Binder design against a Micrococcaceae SHSP domain-containing protein

A lone tryptophan stands out on one strand of the site considered here, a mix of helix, sheet and loop on an SHSP domain-containing protein from Micrococcaceae.

Target sequence: MMQTEVLRDFDRLVQRAFNTQLSSEPVHPMPMEAWKDDTGFHAEFDLPGVDAEQIDMAVEKNILTIRAERAKPADRQHIAGSERLWGHFTRELILGDHLDTESIQATYVDGVLRVDIAVAESAKPRRIQVAVGQGKKNPKEITS

Starting minibinder, 94 residues: MSKEEYLEEMKKILKYNLEQLKKSGFPKSFYEYHEDIALEFIEKVKKFELSDEELKKAYEIFKKGMEKFKKRLSEPHIVLDEEKGVKPLKLKFQ

Backbone model:
Amino acid sequence: MMQTEVLRDFDRLVQRAFNTQLSSEPVHPMPMEAWKDDTGFHAEFDLPGVDAEQIDMAVEKNILTIRAERAKPADRQHIAGSERLWGHFTRELILGDHLDTESIQATYVDGVLRVDIAVAESAKPRRIQVAVGQGKKNPKEITS
Amino acid sequence: MSKEEYLEEMKKILKYNLEQLKKSGFPKSFYEYHEDIALEFIEKVKKFELSDEELKKAYEIFKKGMEKFKKRLSEPHIVLDEEKGVKPLKLKFQ
Repeated sequence: MMQTEVLRDFDRLVQRAFNTQLSSEPVHPMPMEAWKDDTGFHAEFDLPGVDAEQIDMAVEKNILTIRAERAKPADRQHIAGSERLWGHFTRELILGDHLDTESIQATYVDGVLRVDIAVAESAKPRRIQVAVGQGKKNPKEITS
Repeated sequence: MSKEEYLEEMKKILKYNLEQLKKSGFPKSFYEYHEDIALEFIEKVKKFELSDEELKKAYEIFKKGMEKFKKRLSEPHIVLDEEKGVKPLKLKFQ
């Protein structure tokens, strides 16, 4: 049975809402650490041996998704002892309402992906100036 | 099941899942985004003239999507929150 055009729209909508926001098949999560300081939020992900150009990062709404691949060499034979994970790696961070997703920066150095995220300007505290009314009340007659 | 019964079932599933997301501490904009899209799905089912077979298929699409969402969120997710800091969250349904 062929799916109608309407049912395809339903499939796409569900995939946007429920599947593509969060990966439905993460093969391996990479180890990570996240922390907060005065400048914002930071995370580091262990991705040794990955081509930096092959690290994919995307933000949709409040989910940052990181995907990478580390392909197993095809020419190894008679492997004895294997603890390295190969294939697809994925990790997701759920971002709070006040993080500045436009500020996300990423660097990959020595097998570690570093991500930095600032807090949105609208959520930062504002100082409210208190006007001092000395000499600013009612027009004065200015005489020499 | 009638169209109205399918719509009510989808609304019940959505309501329960949103309550679990709220209780688990997920950010408001996160679960509101998913609610908005799920409601759009339900509204399209309500507005379109679907055959009985198409209606059943749409319902199965909705249910499977919600099951995949629940399964994915059952694994820990790191949430970065301005007030609560950094913490792992996971979702349990039932």

All complexes are predicted, and effects on binding are judged from their computed interfaces rather than measured. Each candidate is built on and compared with the baseline, the best design so far. Swaps are always in the binder, and their contact partners belong to the target.

1. K44->R, G65->I, R72->Q and G85->S are together predicted to impair binding. Neither the starting design nor this candidate can be placed reliably on the target, so contacts cannot explain the difference. The start remains the baseline.

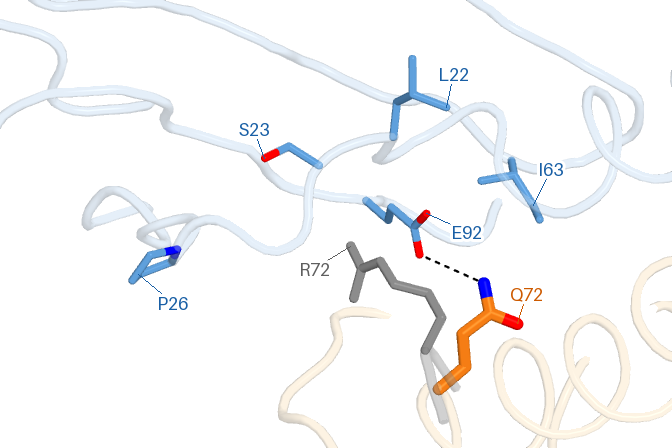
R72->Q near target L22, S23 and E92, with the old side chain gray, the new one orange and target residues blue. Here and below, any dashes link polar atoms that lie close in one sampled model; the text follows the consensus of the predictions, so the two can differ.

2. L80->G with E82->K is expected to reduce affinity. One swap removes a hydrophobic side chain from strand 1 and the other reverses a loop charge, but the binding mode is still too uncertain to interpret. Neither is kept.

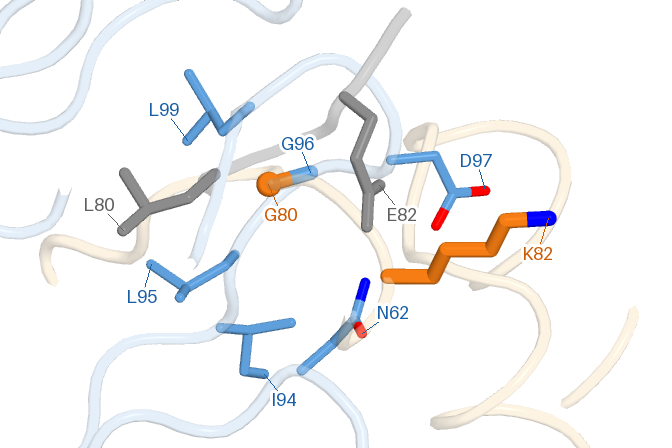
L80->G and E82->K near target I94, G96 and D97, with the old binder laid onto the new pose.

3. Y33->N, M66->W and E82->P are predicted to improve binding. A defined complex now emerges. N33 in helix 2 hydrogen-bonds to target N62, and W66 in helix 3 rests against target F18. Loop residue P82 makes a backbone hydrogen bond to target K36 and lies against target F41, D97, H98, L99 and V119. Aromatic packing and a stiffer loop may both help, though no swap is tested alone. All three enter the baseline.

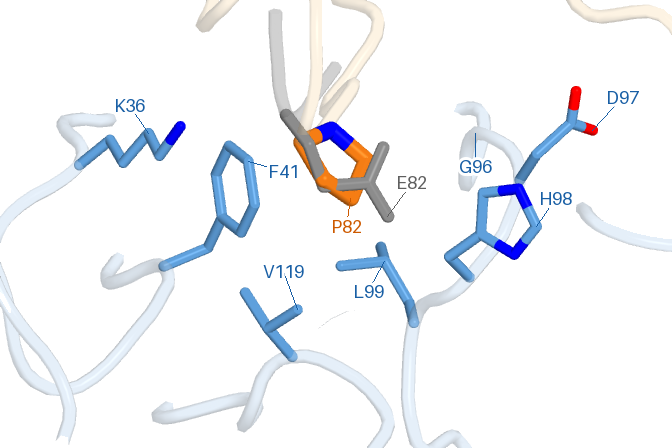
E82->P among target K36, F41, D97, H98 and L99.

4. I37->L and V86->P are expected to enhance affinity, and both are carried forward. In helix 2, L37 keeps target A17 and K61 while exchanging L13 for R16. In strand 2, P86 meets target A34, W35 and F41, as valine did. Binder P82 gains target G96 and loses F41, H98 and L99. Subtler fit or backbone rigidity may account for the gain.

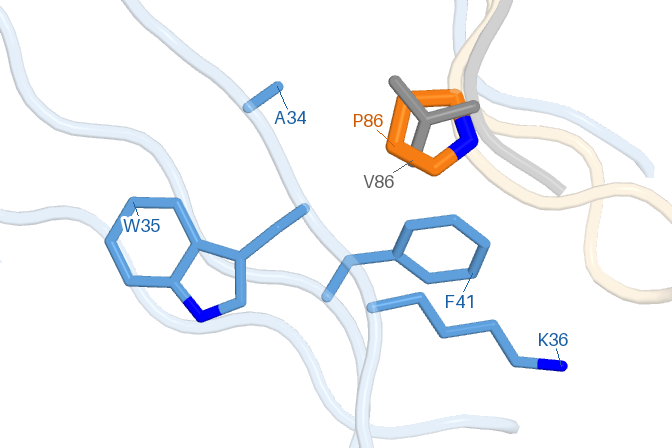
V86->P beside target A34, W35 and F41.

5. The pair A58->E and G85->E is predicted to be deleterious. Position 58 in helix 3 moves from target F10 to L7, while E85 loses glycine's faint contact with target K36 and F41. The binder shifts, and its H34 gives up a hydrogen bond to the backbone of target A17. Charge beside these hydrophobic surfaces may be the cost. The baseline stands.

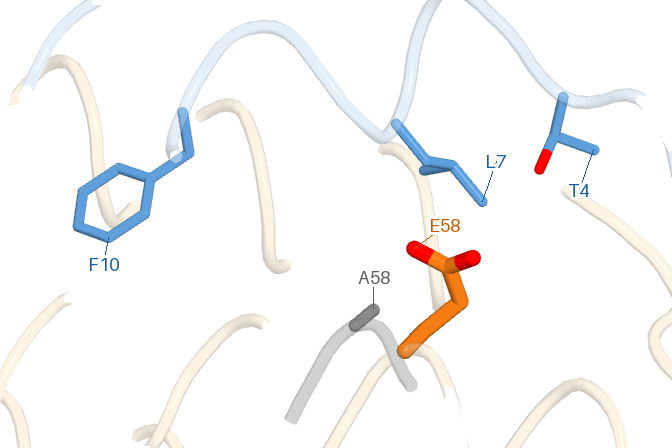
A58->E near target T4, L7 and F10.

6. E40->W, I61->K and R72->L are predicted to be neutral overall and are not adopted. W40 touches target L13, as glutamate did. Binder position 61 trades packing against target F10, D11 and V14 for a salt bridge to D11, while position 72 loses its bridge to target E92. Gains and losses may cancel.

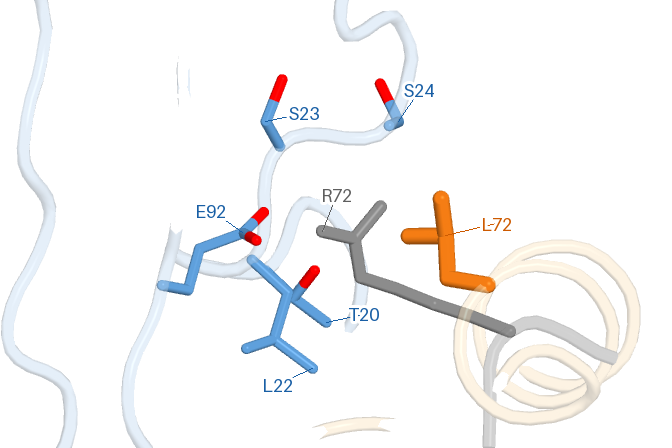
R72->L near target T20, L22 and E92.

7. S29->E, L37->Q, E54->D and I78->L are expected to reduce affinity sharply, and are discarded. No reliable complex remains. In the baseline, S29 hydrogen-bonds to target N62 and D97, so glutamate there could be repelled by the aspartate. Binder I78 lies against target L93 and pairs its backbone with I94, a role that may favor a β-branched residue. The contacts of binder L37 and E54 are also at stake, so the cause is unresolved.

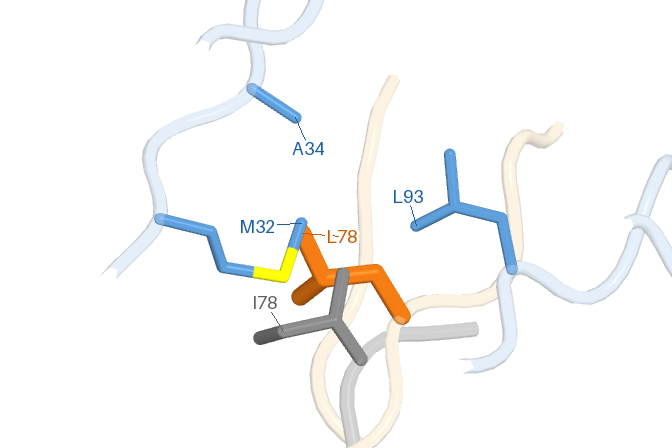
I78->L beside target M32, A34 and L93.

8. With P27->L, N33->F, G65->T and V79->L, binding is predicted to be severely impaired. The binder no longer settles into a dependable position. Its P27 and V79 both lean on target I94 in the baseline, and phenylalanine cannot reproduce N33's side-chain hydrogen bond to target N62. Threonine also adds bulk near target V14 and F18. Any of these could contribute, and none is kept.

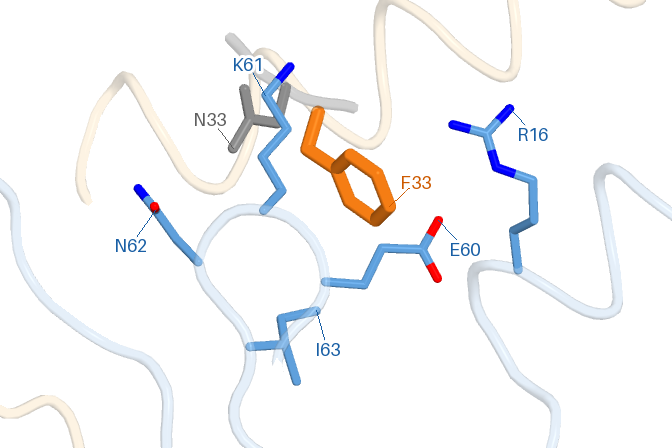
N33->F near target K61, N62 and I63.

9. L50->I, E54->Y, W66->I and P86->E are predicted to impair binding. I50 only grazes target F10, against which leucine packed, and E86 leaves target A34, W35 and F41. Y54 replaces a hydrogen bond to the backbone of target Q3 with packing on Q3 and L7, while I66 still reaches target F18. Weaker hydrophobic contact is a plausible cause. The baseline is unchanged.

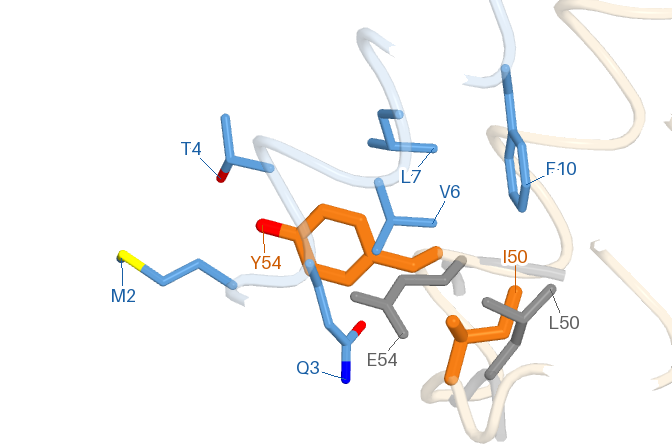
E54->Y and L50->I near target Q3, V6, L7 and F10.

10. N33->L plus P86->W is expected to reduce affinity and is dropped. L33 touches target K61 but loses the hydrogen bond to N62. Despite its size, W86 meets only target A34, abandoning W35 and F41. Together with candidate 9, this suggests that the patch prefers a compact nonpolar residue, although both candidates carry other swaps.

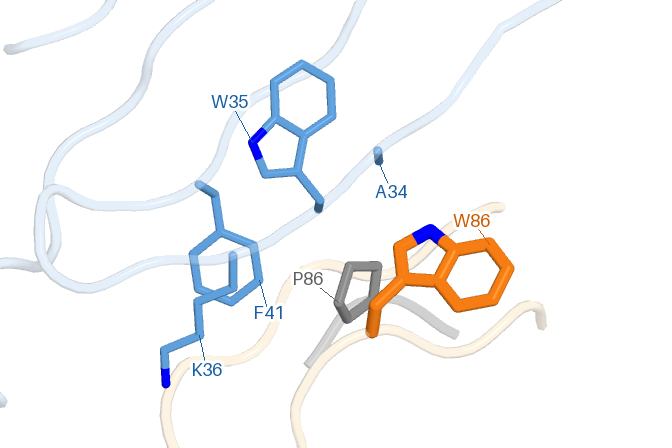
P86->W beside target A34, W35 and F41.

11. F30->Y, R72->K and P82->E are predicted to be deleterious as a set, so the baseline holds. Y30 retains target I63 and I94, and K72 retains the salt bridge to target E92. E82 keeps the backbone bond to target K36 while moving from G96 to H98. Losses elsewhere may matter: binder N33 releases target N62, and binder I61 leaves target D11.

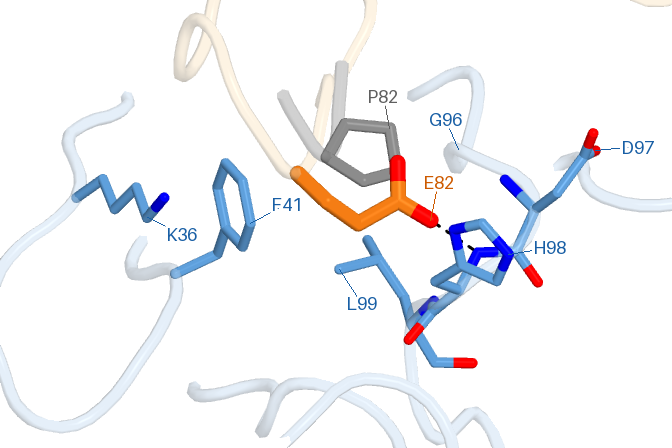
P82->E near target K36, G96 and H98.

12. F30->H, R72->E, I78->L and L80->Y are expected to reduce affinity greatly. The binder's placement becomes uncertain. E72 would face target E92 with a like charge. Baseline L80 fits against target F41 and L99 and pairs its backbone with I94 and G96, so a larger tyrosine, alongside the change at 78, could disturb strand pairing. Histidine also brings polarity to target I63 and I94. All four are set aside.

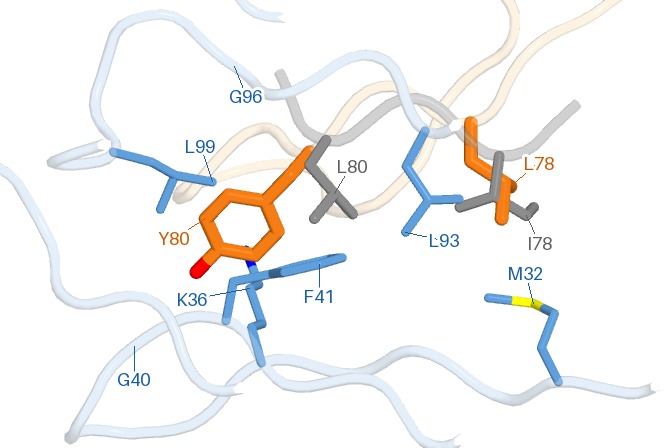
L80->Y and I78->L near target M32, F41, L93 and L99.

13. G65->Q and P82->T are expected to leave affinity about the same. Q65 packs against target V14 and F18, which glycine scarcely reached. T82 keeps the bond to target K36, adds one to the backbone of D97, and touches F41, H98 and L99. Binder I61, however, loses target F10 and D11, perhaps offsetting these additions. Neither swap is retained.

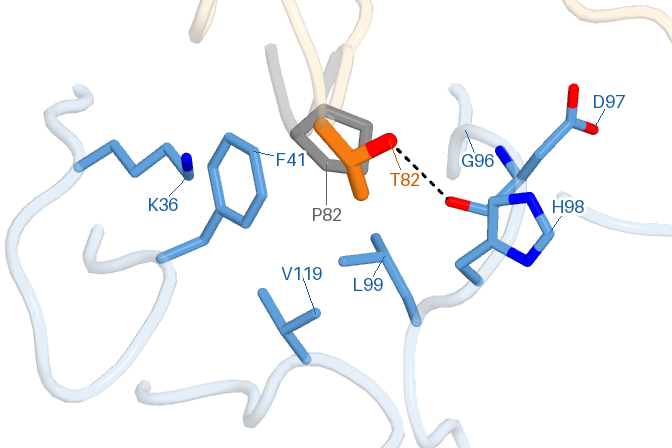
P82->T among target K36, F41, D97, H98 and L99.

14. R72->K with P82->E is predicted to be neutral and is not adopted. K72 keeps the bridge to target E92 and adds a hydrogen bond to the backbone of N19. E82 holds target K36 and touches H98 and V119. This is candidate 11 without F30->Y, which implicates tyrosine in that setting. Binder N33 loses target N62 here too, so that bond seems dispensable.

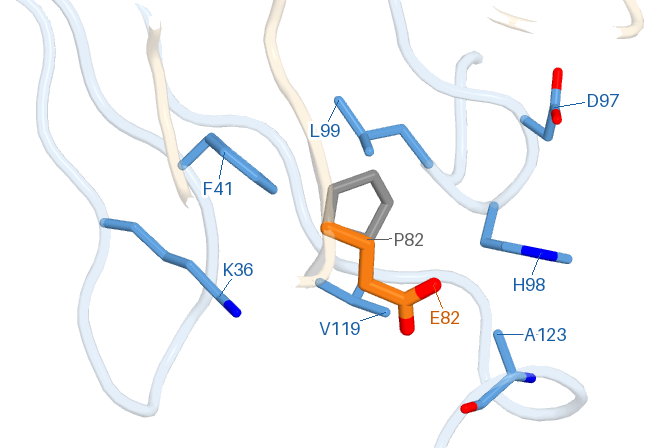
P82->E near target K36, H98 and V119.

15. D36->E and L73->M are predicted to be beneficial, and both join the baseline. E36 in helix 2 has no lasting target contact, and M73 in helix 3 only brushes target I94, just like their predecessors. Binder F41 loses target L13, and binder I61 loses target D11. The contacts do not explain this gain.

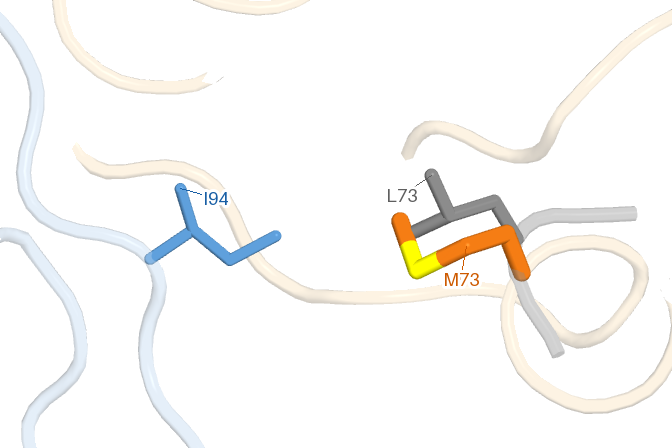
L73->M beside target I94.

16. F30->Y, A38->V, A58->V and R72->K are predicted to improve binding greatly, and become the baseline. V58 stays against target F10, V38 lightly touches target A17 and F18, and Y30 keeps target I63 and I94. K72 holds target E92 and bonds to the backbone of N19. Elsewhere, binder K44 gains a salt bridge to target D9, and the contacts lost in candidate 15 return, though others lapse, including binder N33's bond to target N62. Since Y30 and K72 brought no gain earlier, fuller packing by the valines is a tempting explanation, but the background differs and neither valine is isolated.

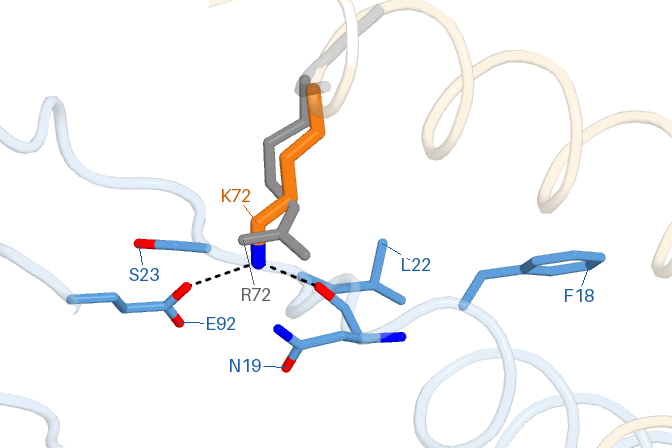
R72->K near target N19, L22 and E92.

17. For P27->H, V45->T, W66->V and I78->D, the prediction is a large loss of affinity. The complex loses its defined arrangement. All four positions make nonpolar contacts in the baseline: P27 with target I94 and G96, V45 with F10, W66 with F18, and I78 with M32 and L93. Aspartate, charged and a poor strand former, is a likely but unproven contributor. The candidate is rejected.

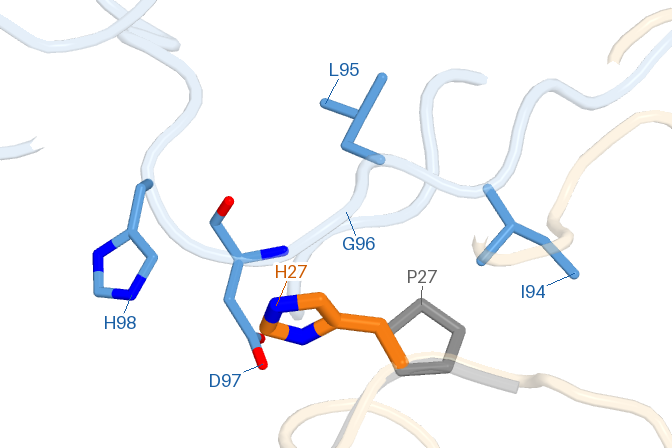
P27->H near target I94, G96 and D97, with the candidate laid onto the earlier design's pose.

18. Y30->L, N33->D, L37->Y and P82->D are expected to reduce affinity. D33 forms a salt bridge with target K61, D82 adds hydrogen bonds to target D97 and H98, and Y37 keeps target R16 and A17. L30, however, leaves target I63 and I94 for K61 and N62. The new polar bonds may not repay the lost aromatic packing, and the baseline stays.

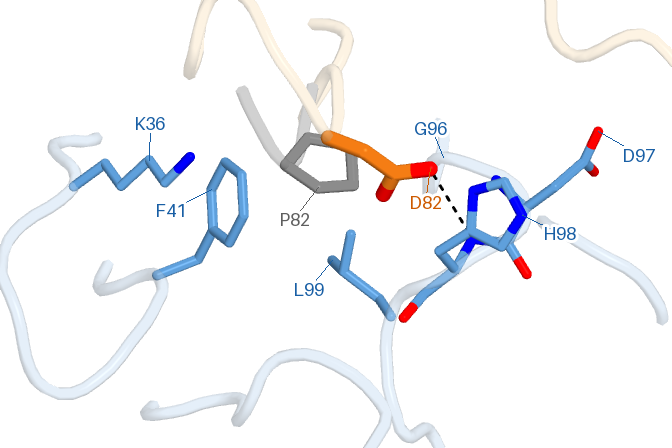
P82->D near target K36, G96, D97 and H98.

The best design is candidate 16, which also carries the swaps of candidates 3, 4 and 15. Its interface is modelled with confidence, and it is predicted to bind far better than the start.

Final sequence: MSKEEYLEEMKKILKYNLEQLKKSGFPKSYYENHEELVLEFIEKVKKFELSDEELKKVYEIFKKGWEKFKKKMSEPHIVLDPEKGPKPLKLKFQ

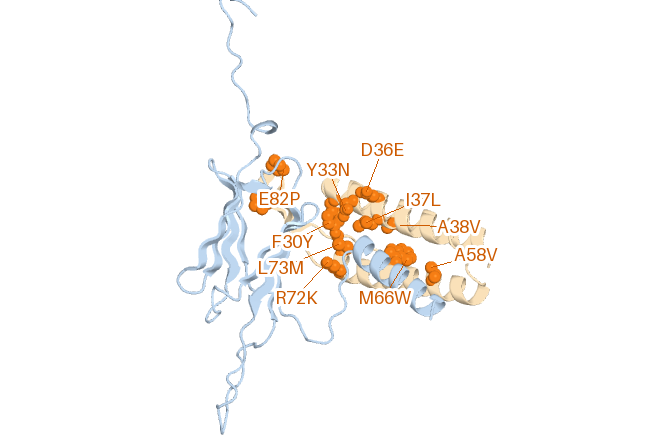
The final complex, with the target pale blue, the binder pale orange and side chains that differ from the start as orange spheres.

The predictions favor a binder that pairs a strand with the target's sheet while covering its hydrophobic helix. Because swaps come in groups, single-position preferences are inferences. Binder I78 and L80 supply backbone bonds to target I94 and G96, with aliphatic side chains against target M32, F41, L93, L95 and L99. Binder P27, V79 and a phenylalanine or tyrosine at 30 surround target I94. A compact nonpolar residue such as proline at 86 suits the patch around target W35.

Along the target helix, the models favor hydrophobic binder residues: F41, V45, L50 and V58 around target F10, L37 against A17, I61 against L7 and V14, and the aromatics F62, W66 and F69 around F18. Polar anchors complete the interface, with binder S29 at target D97, H34 at the backbone of A17, K44 at D9, and a positive residue at 72 facing E92. Position 82 appears more tolerant, probably because it holds target K36 through its backbone.

The predictions disfavor candidates that put acidic residues at binder positions 29, 58, 72, 78 or 86, add large aromatics at 80 or 86, or replace P27 or I78. Extra hydrogen bonds and salt bridges do not reliably improve predicted binding when hydrophobic packing is lost alongside them.